Replacements in a minibinder against a bacterial glyoxalase family protein

The target is a bacterial glyoxalase/bleomycin resistance/dioxygenase family protein.

Target sequence: MIERLRQVFVHAHNLHEQCRFYETLGFKLRFRDGDRWAQFDTGDASFALAGDEEALGAAPGEWLPVFQVPSLDVSMTEARAAGGTVGDVRDMGDHGRTVRVTDNAGASFALFQPA

Starting binder: NKTIKVRVRLPPKPGGKPTEIEYTLPGEPPKTFNNEDELKEYLKDDPELFFRIMRRVREKRREYYQ

In silico complex, binder last:
């Protein structure tokens, strides 16, 4: 069901300044998309700073792991049945579809189905 | 700043697909593709970068055909 941990992102309200923080610690910035997104090269799973519009409802400073699934709709149904809360699907076109899930104990993460 | 740079070649009539897409990552040489399908295949393991490039492609198409 779960294919892999794809990415971890954090909601960075002040993305430019936070980018400098991680670069100072030796994280290798791969690219930015203005103040919307900064992606670092951290191996098989990526690390990213997400601007306000990209944070999938995460609060500033909140981290969300992103798990890749073969079927978002199946995983959403299973999450609800297991006592979780499922947010609104974000359709990202050629990138895929993603959704925030909160488990039965209040821990949040994202599911991603590639296009 | 280290924002990706994107250049596109577009046909004169609206609705046509790009005939050239070029992107440049910070500190790297430009990479050029003949169409969106070539770009997608090249970046199949990097869908976030593909998404960000295509967002800029769509912005440039919107501006060009205004």
């Amino acid at each position: 069901m779960i294919e892999r941990l794809r990415q971890v992102f954090v909601h960075a309200h002040n993305l430019h300044e936070q980018c400098r923080f991680y670069e100072t610690l030796g994280f290798k910035l791969r690219f930015r998309d203005g103040d919307r997104w900064a992606q670092f090269d951290t191996g098989d799973a990526s690390f990213a700073l997400a601007g306000d519009e990209e944070a999938l409802g995460a609060a500033p400073g909140e981290w969300l792991p992103v798990f890749q699934v073969p079927s978002l709709d199946v995983s959403m149904t299973e999450a609800r049945a297991a006592g979780g809360t499922v947010g609104d699907v974000r359709d990202m076109g050629d990138h895929g579809r993603t959704v925030r899930v909160t488990d039965n104990a209040g821990a949040s993460f994202a599911l991603f189905q590639p296009a | 700043n280290k924002t990706i740079k994107v250049r596109v070649r577009l046909p004169p009539k609206p609705g046509g697909k790009p005939t050239e897409i070029e992107y440049t990552l910070p500190g790297e040489p430009p990479k050029t593709f003949n169409n969106e399908d070539e770009l997608k295949e090249y970046l199949k393991d990097d869908p976030e970068l593909f998404f960000r490039i295509m967002r800029r492609v769509r912005e440039k198409r919107r501006e060009y055909y205004q």

All structures and binding effects here are model predictions, and experiments might show otherwise.

1. The R52H mutant is predicted to bind as strongly as the starting design. In the binder's second helix, Arg52 lies against the target's Phe31, Asp33 and Trp37 and forms salt bridges with Asp33 and Glu54. Histidine gives up both bridges but keeps the packing and hydrogen-bonds to Asp33, so positive charge seems dispensable here. The starting design stays.

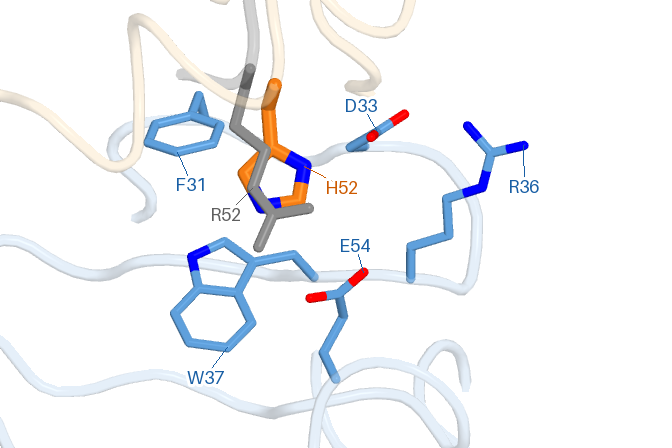
R52H beside target Phe31, Asp33, Trp37 and Glu54, with the old side chain gray, the new one orange and target residues blue. Throughout, dashed lines are the polar contacts of just the one model drawn; a bond that most other predictions lack is treated as absent in the text.

2. R52K, compared with the starting design, produces far weaker predicted binding. The model cannot place this binder reliably, so there are no new contacts to read. Lysine keeps the charge, and I suspect it lacks the flat group that arginine and histidine can lay against the target's Phe31 and Trp37.

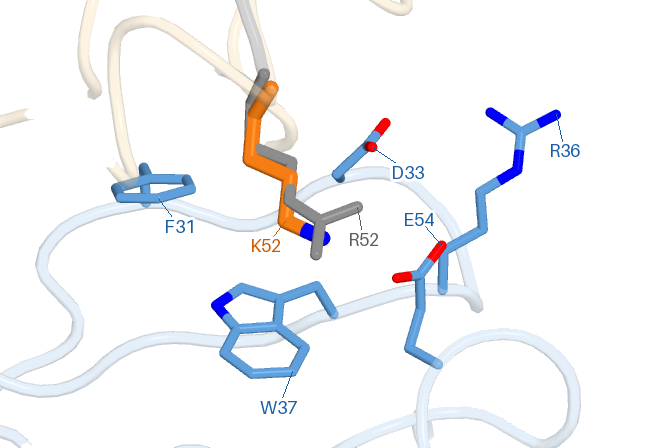
R52K with target Phe31, Asp33, Trp37 and Glu54.

3. Against the target, N1S+T3D+R58K is predicted to outperform the starting design. Binder loop residue 3 trades a hydrogen bond to the backbone of target Gly34 for a salt bridge with Arg32, while positions 1 and 58 make no lasting contact before or after. The bridge is a plausible cause, though nothing isolates it. All three replacements carry forward.

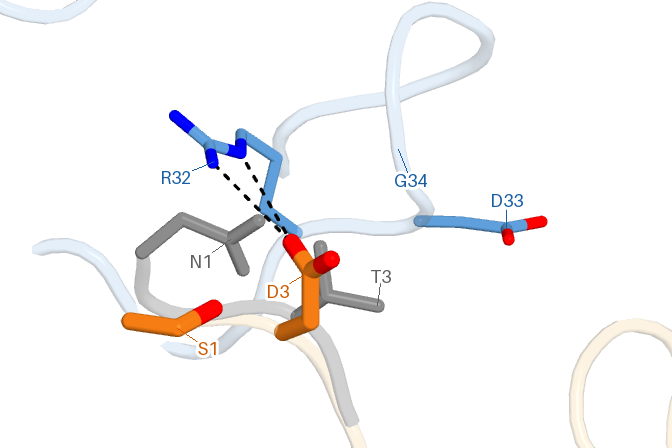
T3D and N1S near target Arg32, Asp33 and Gly34.

4. For D3W, the predicted outcome is a loss of affinity relative to the best design so far. Tryptophan rests against the target's Arg32 and Gly34 but cannot make aspartate's salt bridge. Added bulk apparently does not repay the lost polar contact, and Asp3 stays.

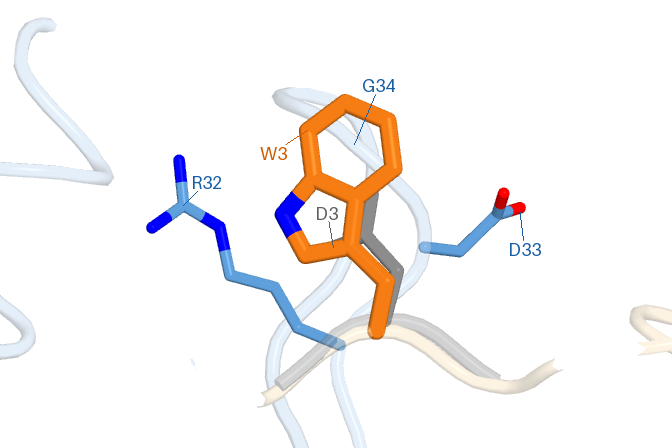
D3W with target Arg32, Asp33 and Gly34.

5. The M54N mutant is expected to bind as strongly as the best design so far. Neither side chain at this position in the binder's second helix holds a contact with the target, which probably explains the indifference. The replacement is not kept.

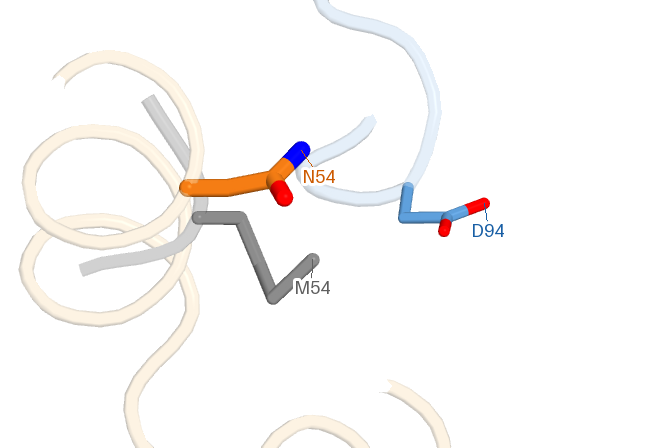
M54N with target Asp94.

6. F51A produces predicted binding equivalent to the best design so far. The binder's Phe51 covers target Met92 and His95, whereas alanine reaches only His95. Other contacts lapse too, including the bridge from binder Asp3 to target Arg32. The ring seems to contribute less than its size suggests, though Phe51 stays.

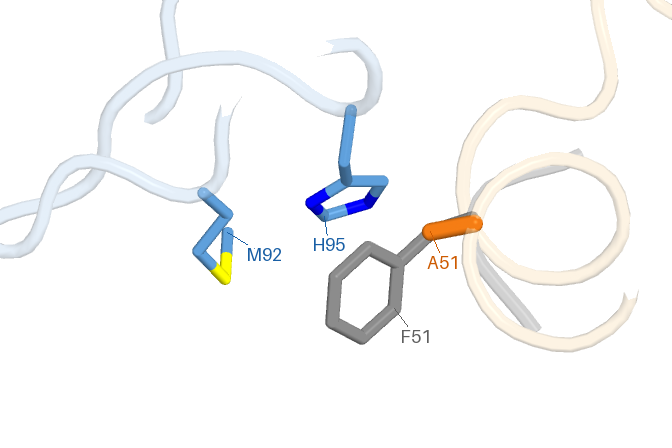
F51A with target Met92 and His95.

7. K2R+R52H is modelled to perform on par with the best design so far. In the binder's opening loop, Arg2 gains a salt bridge with target Glu23, but loses Lys2's backbone hydrogen bond to Arg32 and brings like charges together there. His52 again trades two salt bridges for a hydrogen bond to target Asp33. Gains and losses may cancel, and neither replacement is kept.

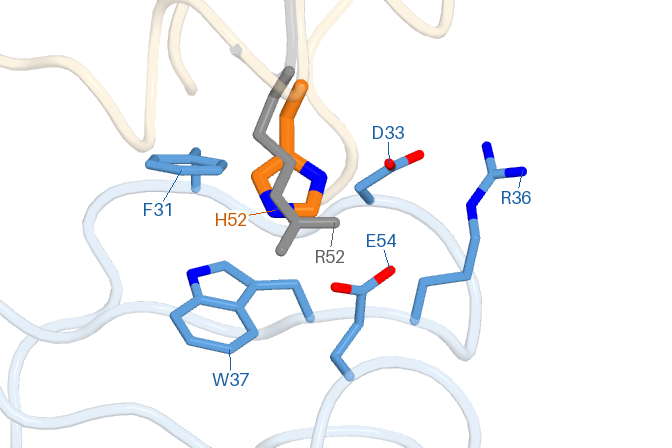
R52H with target Phe31, Asp33, Trp37 and Glu54.

8. For E48D+R52H, the prediction is a gain of affinity over the best design so far. Glu48, in the binder's second helix, lay against target Trp37 and His95, close to the like charge of Glu54. The shorter Asp48 forms a salt bridge with target Arg6 and hydrogen bonds with Gln7, Gln39 and His95, while His52 behaves as before. Since R52H alone was neutral, I read this polar network as the likely source, although it may depend on His52. Both replacements carry forward.

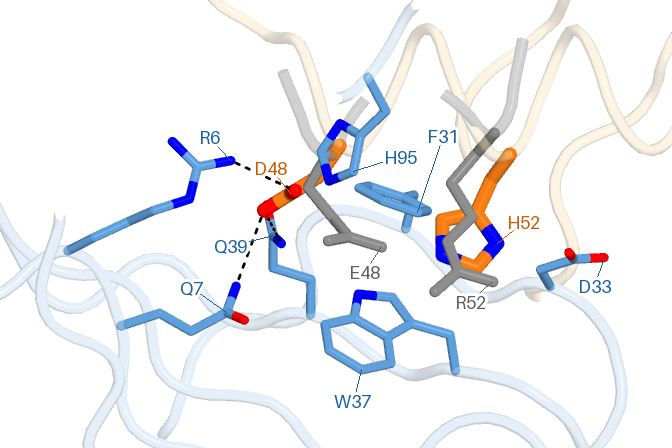
E48D+R52H with target Arg6, Gln7, Phe31, Asp33, Trp37, Gln39 and His95.

9. The L25W+F51L+H52Y mutant is predicted to bind far less strongly than the best design so far. Beforehand, binder Leu25 only grazes target Arg30 and Phe31, Phe51 covers Met92 and His95, and His52 hydrogen-bonds to Asp33. Afterwards no dependable binding arrangement emerges. Two larger rings near target Phe31 might crowd it, but no single replacement can be blamed.

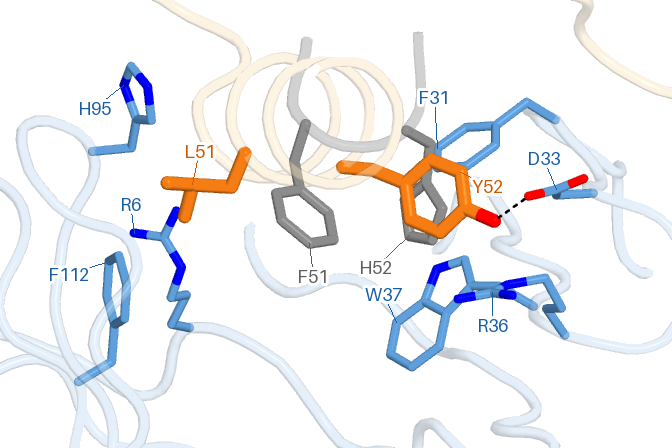
H52Y and F51L with target Phe31, Asp33, Trp37 and His95.

10. K40Y+L49V+H52F produces looser predicted binding than the best design so far. In the binder's first helix, Tyr40 merely touches target Asp94, where lysine made a salt bridge. Val49 still meets target Phe31, and Phe52 keeps histidine's packing but cannot hydrogen-bond to Asp33. Either lost polar contact, or the smaller side chain at 49, could be responsible.

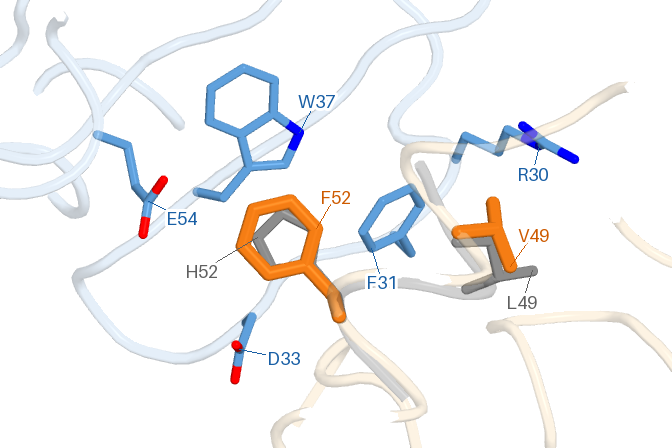
H52F and L49V with target Arg30, Phe31, Asp33 and Trp37.

11. D48E+L49E is expected to perform worse than the best design so far. Binder Glu48 keeps the bridge to target Arg6 but loses the hydrogen bonds to Gln7, Gln39 and His95, perhaps because it is one carbon too long. Glu49 puts a charge against target Phe31 and pairs with Arg30, while binder Asp46 loses that same partner. Either replacement could account for the decline.

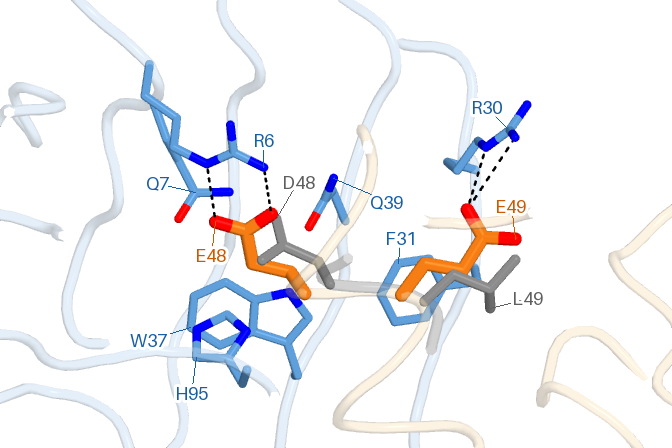
D48E+L49E with target Arg6, Gln7, Arg30, Phe31, Gln39 and His95.

12. For D3W, now in the binder carrying Asp48 and His52, the predicted outcome is again a loss of affinity. The salt bridge to target Arg32 gives way to simple contact with Arg32 and Gly34. Nothing else shifts, which strengthens the inference that this loop position needs a polar interaction.

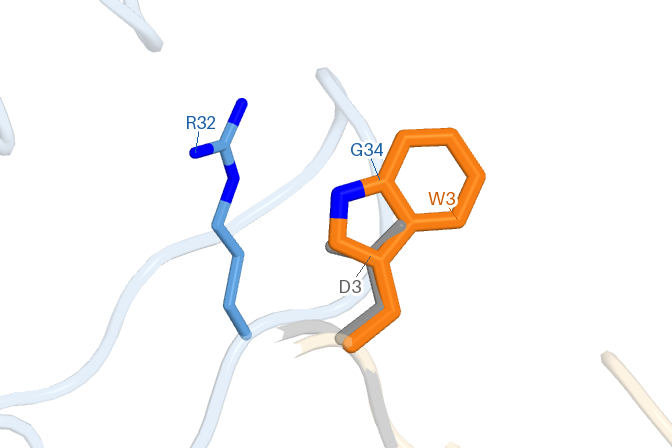
D3W with target Arg32 and Gly34.

13. The I4M mutant is predicted to bind more strongly than the best design so far. This binder loop residue keeps its backbone hydrogen bond to target Arg32, and the longer, unbranched methionine also reaches Asp33. Binder Asp48 settles against target Gln39 as well. A closer fit is the likely reason, and Met4 carries forward.

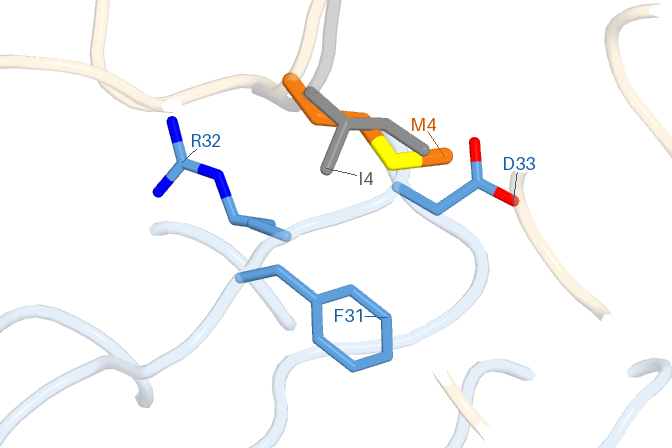
I4M with target Phe31, Arg32 and Asp33.

14. F51Y produces computed binding equivalent to the best design so far. Tyrosine covers target Met92 and His95 just as phenylalanine does, and its hydroxyl finds no partner. Binder Arg55 loses its bridge to target Asp33 without evident cost. Phe51 stays.

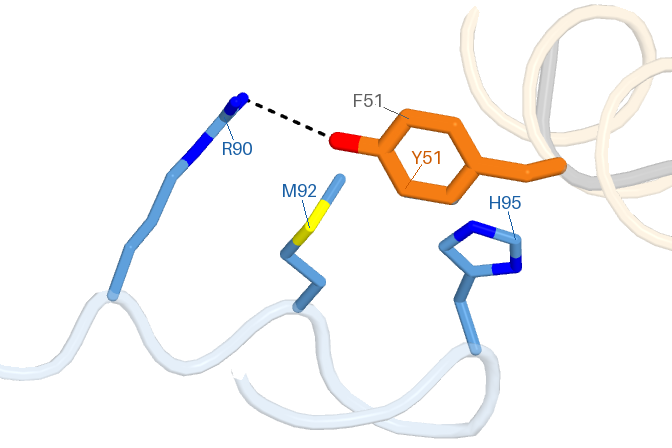
F51Y with target Arg90, Met92 and His95.

15. F51G+R56A is predicted to perform worse than the best design so far. Gly51 hardly reaches target His95, Ala56 gives up the salt bridge to target Asp33, and binder Glu59 loses its bridge to target Arg36. Since alanine was tolerated at 51, I suspect the lost bridges or glycine's tendency to loosen a helix, but these cannot be separated.

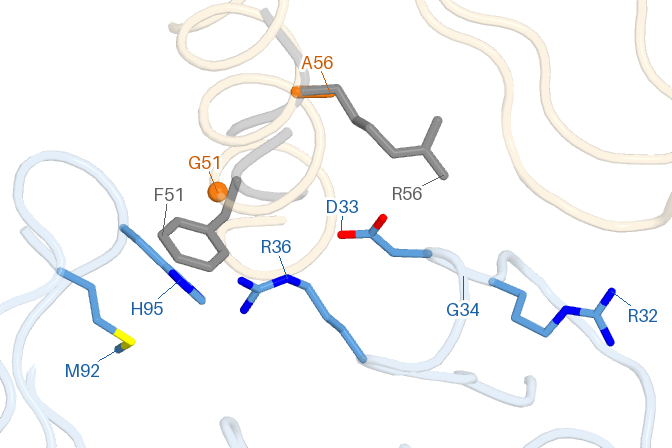
R56A and F51G with target Asp33, Arg36, Met92 and His95.

16. For D46E, the predicted outcome is a gain of affinity over the best design so far. Either acid, in the loop before the binder's second helix, forms a salt bridge with target Arg30. Elsewhere, binder Asp3 swaps its bridge to target Arg32 for a hydrogen bond to the Gly34 backbone, and Lys2 loses some packing. Longer reach may ease the pairing with Arg30, but the contacts do not explain the gain. Glu46 carries forward.

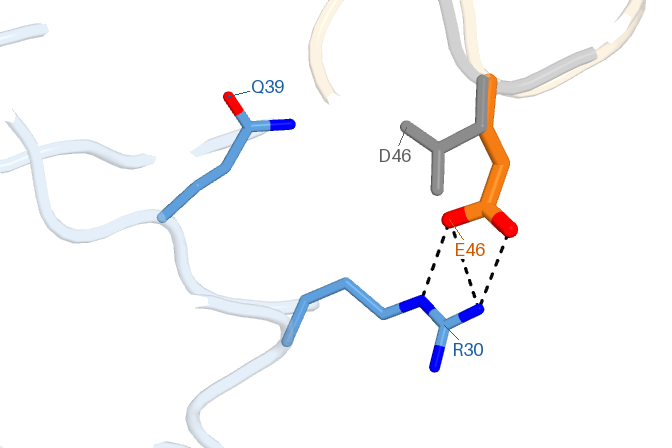
D46E with target Arg30 and Gln39.

17. The D48F mutant is expected to bind less strongly than the best design so far. The ring nestles among the target's Arg6, Gln7, His95 and Phe112, but aspartate's salt bridge and hydrogen bonds all disappear. The site evidently has room for a ring yet seems to prefer a short acid, so Asp48 stays.

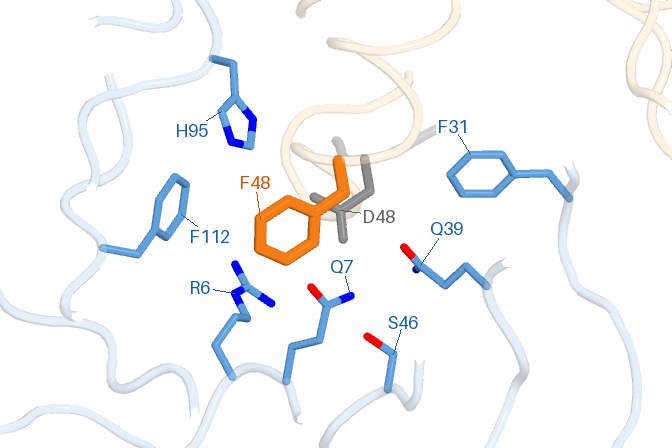
D48F with target Arg6, Gln7, Gln39, His95 and Phe112.

18. E41A+F51Y produces predicted binding equivalent to the best design so far. Position 41, in the binder's first helix, has no lasting target contact either way, and Tyr51 again matches phenylalanine against target Met92 and His95. The interface is essentially unchanged, and neither replacement is kept.

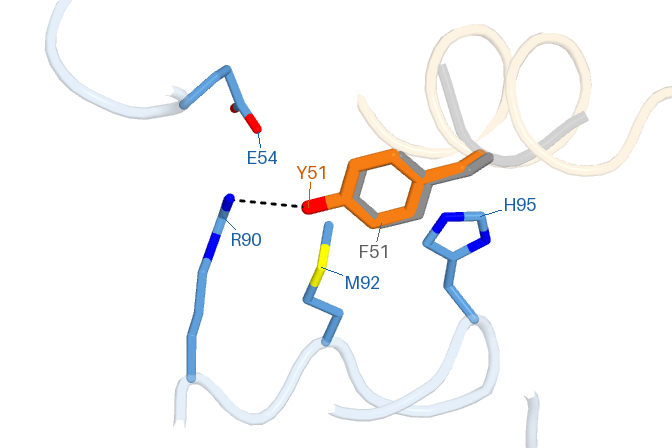
F51Y with target Glu54, Arg90, Met92 and His95.

The best design overall comes from mutant 16 and carries N1S+T3D+I4M+D46E+E48D+R52H+R58K. It is predicted to bind far better than the start, with a confidently modelled interface.

Final binder: SKDMKVRVRLPPKPGGKPTEIEYTLPGEPPKTFNNEDELKEYLKDEPDLFFHIMRRVKEKRREYYQ

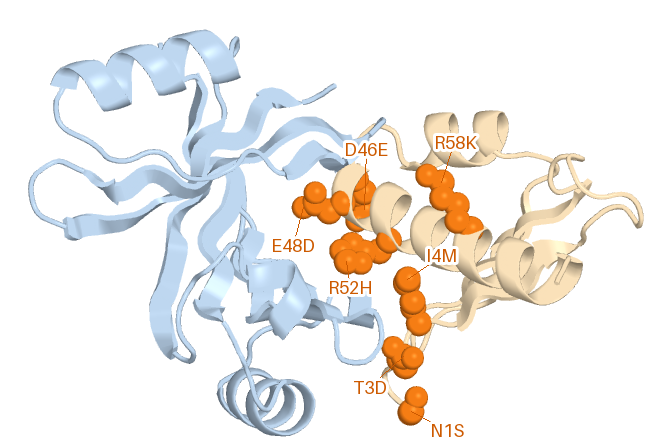
The final complex, with the target pale blue, the binder pale orange and side chains that differ from the start as orange spheres.

The predictions favor a binder that meets this target's charged and polar groups with well-fitted partners. Binder position 48 does best as aspartate, engaging target Arg6, Gln7, Gln39 and His95. Position 52 suits a flat, hydrogen-bonding side chain that lies against target Phe31 and Trp37 and reaches Asp33: histidine, or arginine in the earlier designs. Glutamate is favored at 46, facing target Arg30, as are a small polar residue at 3, near Arg32 and Gly34, and methionine at 4, whose backbone pairs with Arg32.

Binder Leu49 against target Phe31 and Arg56 opposite Asp33 look worth keeping, though they were changed only in combinations. Position 51 tolerates alanine, phenylalanine or tyrosine. The predictions argue against lysine at 52 and against trading polar contacts for aromatic bulk at 3 or 48. Less certainly, they also disfavor larger rings at 52 and glycine at 51.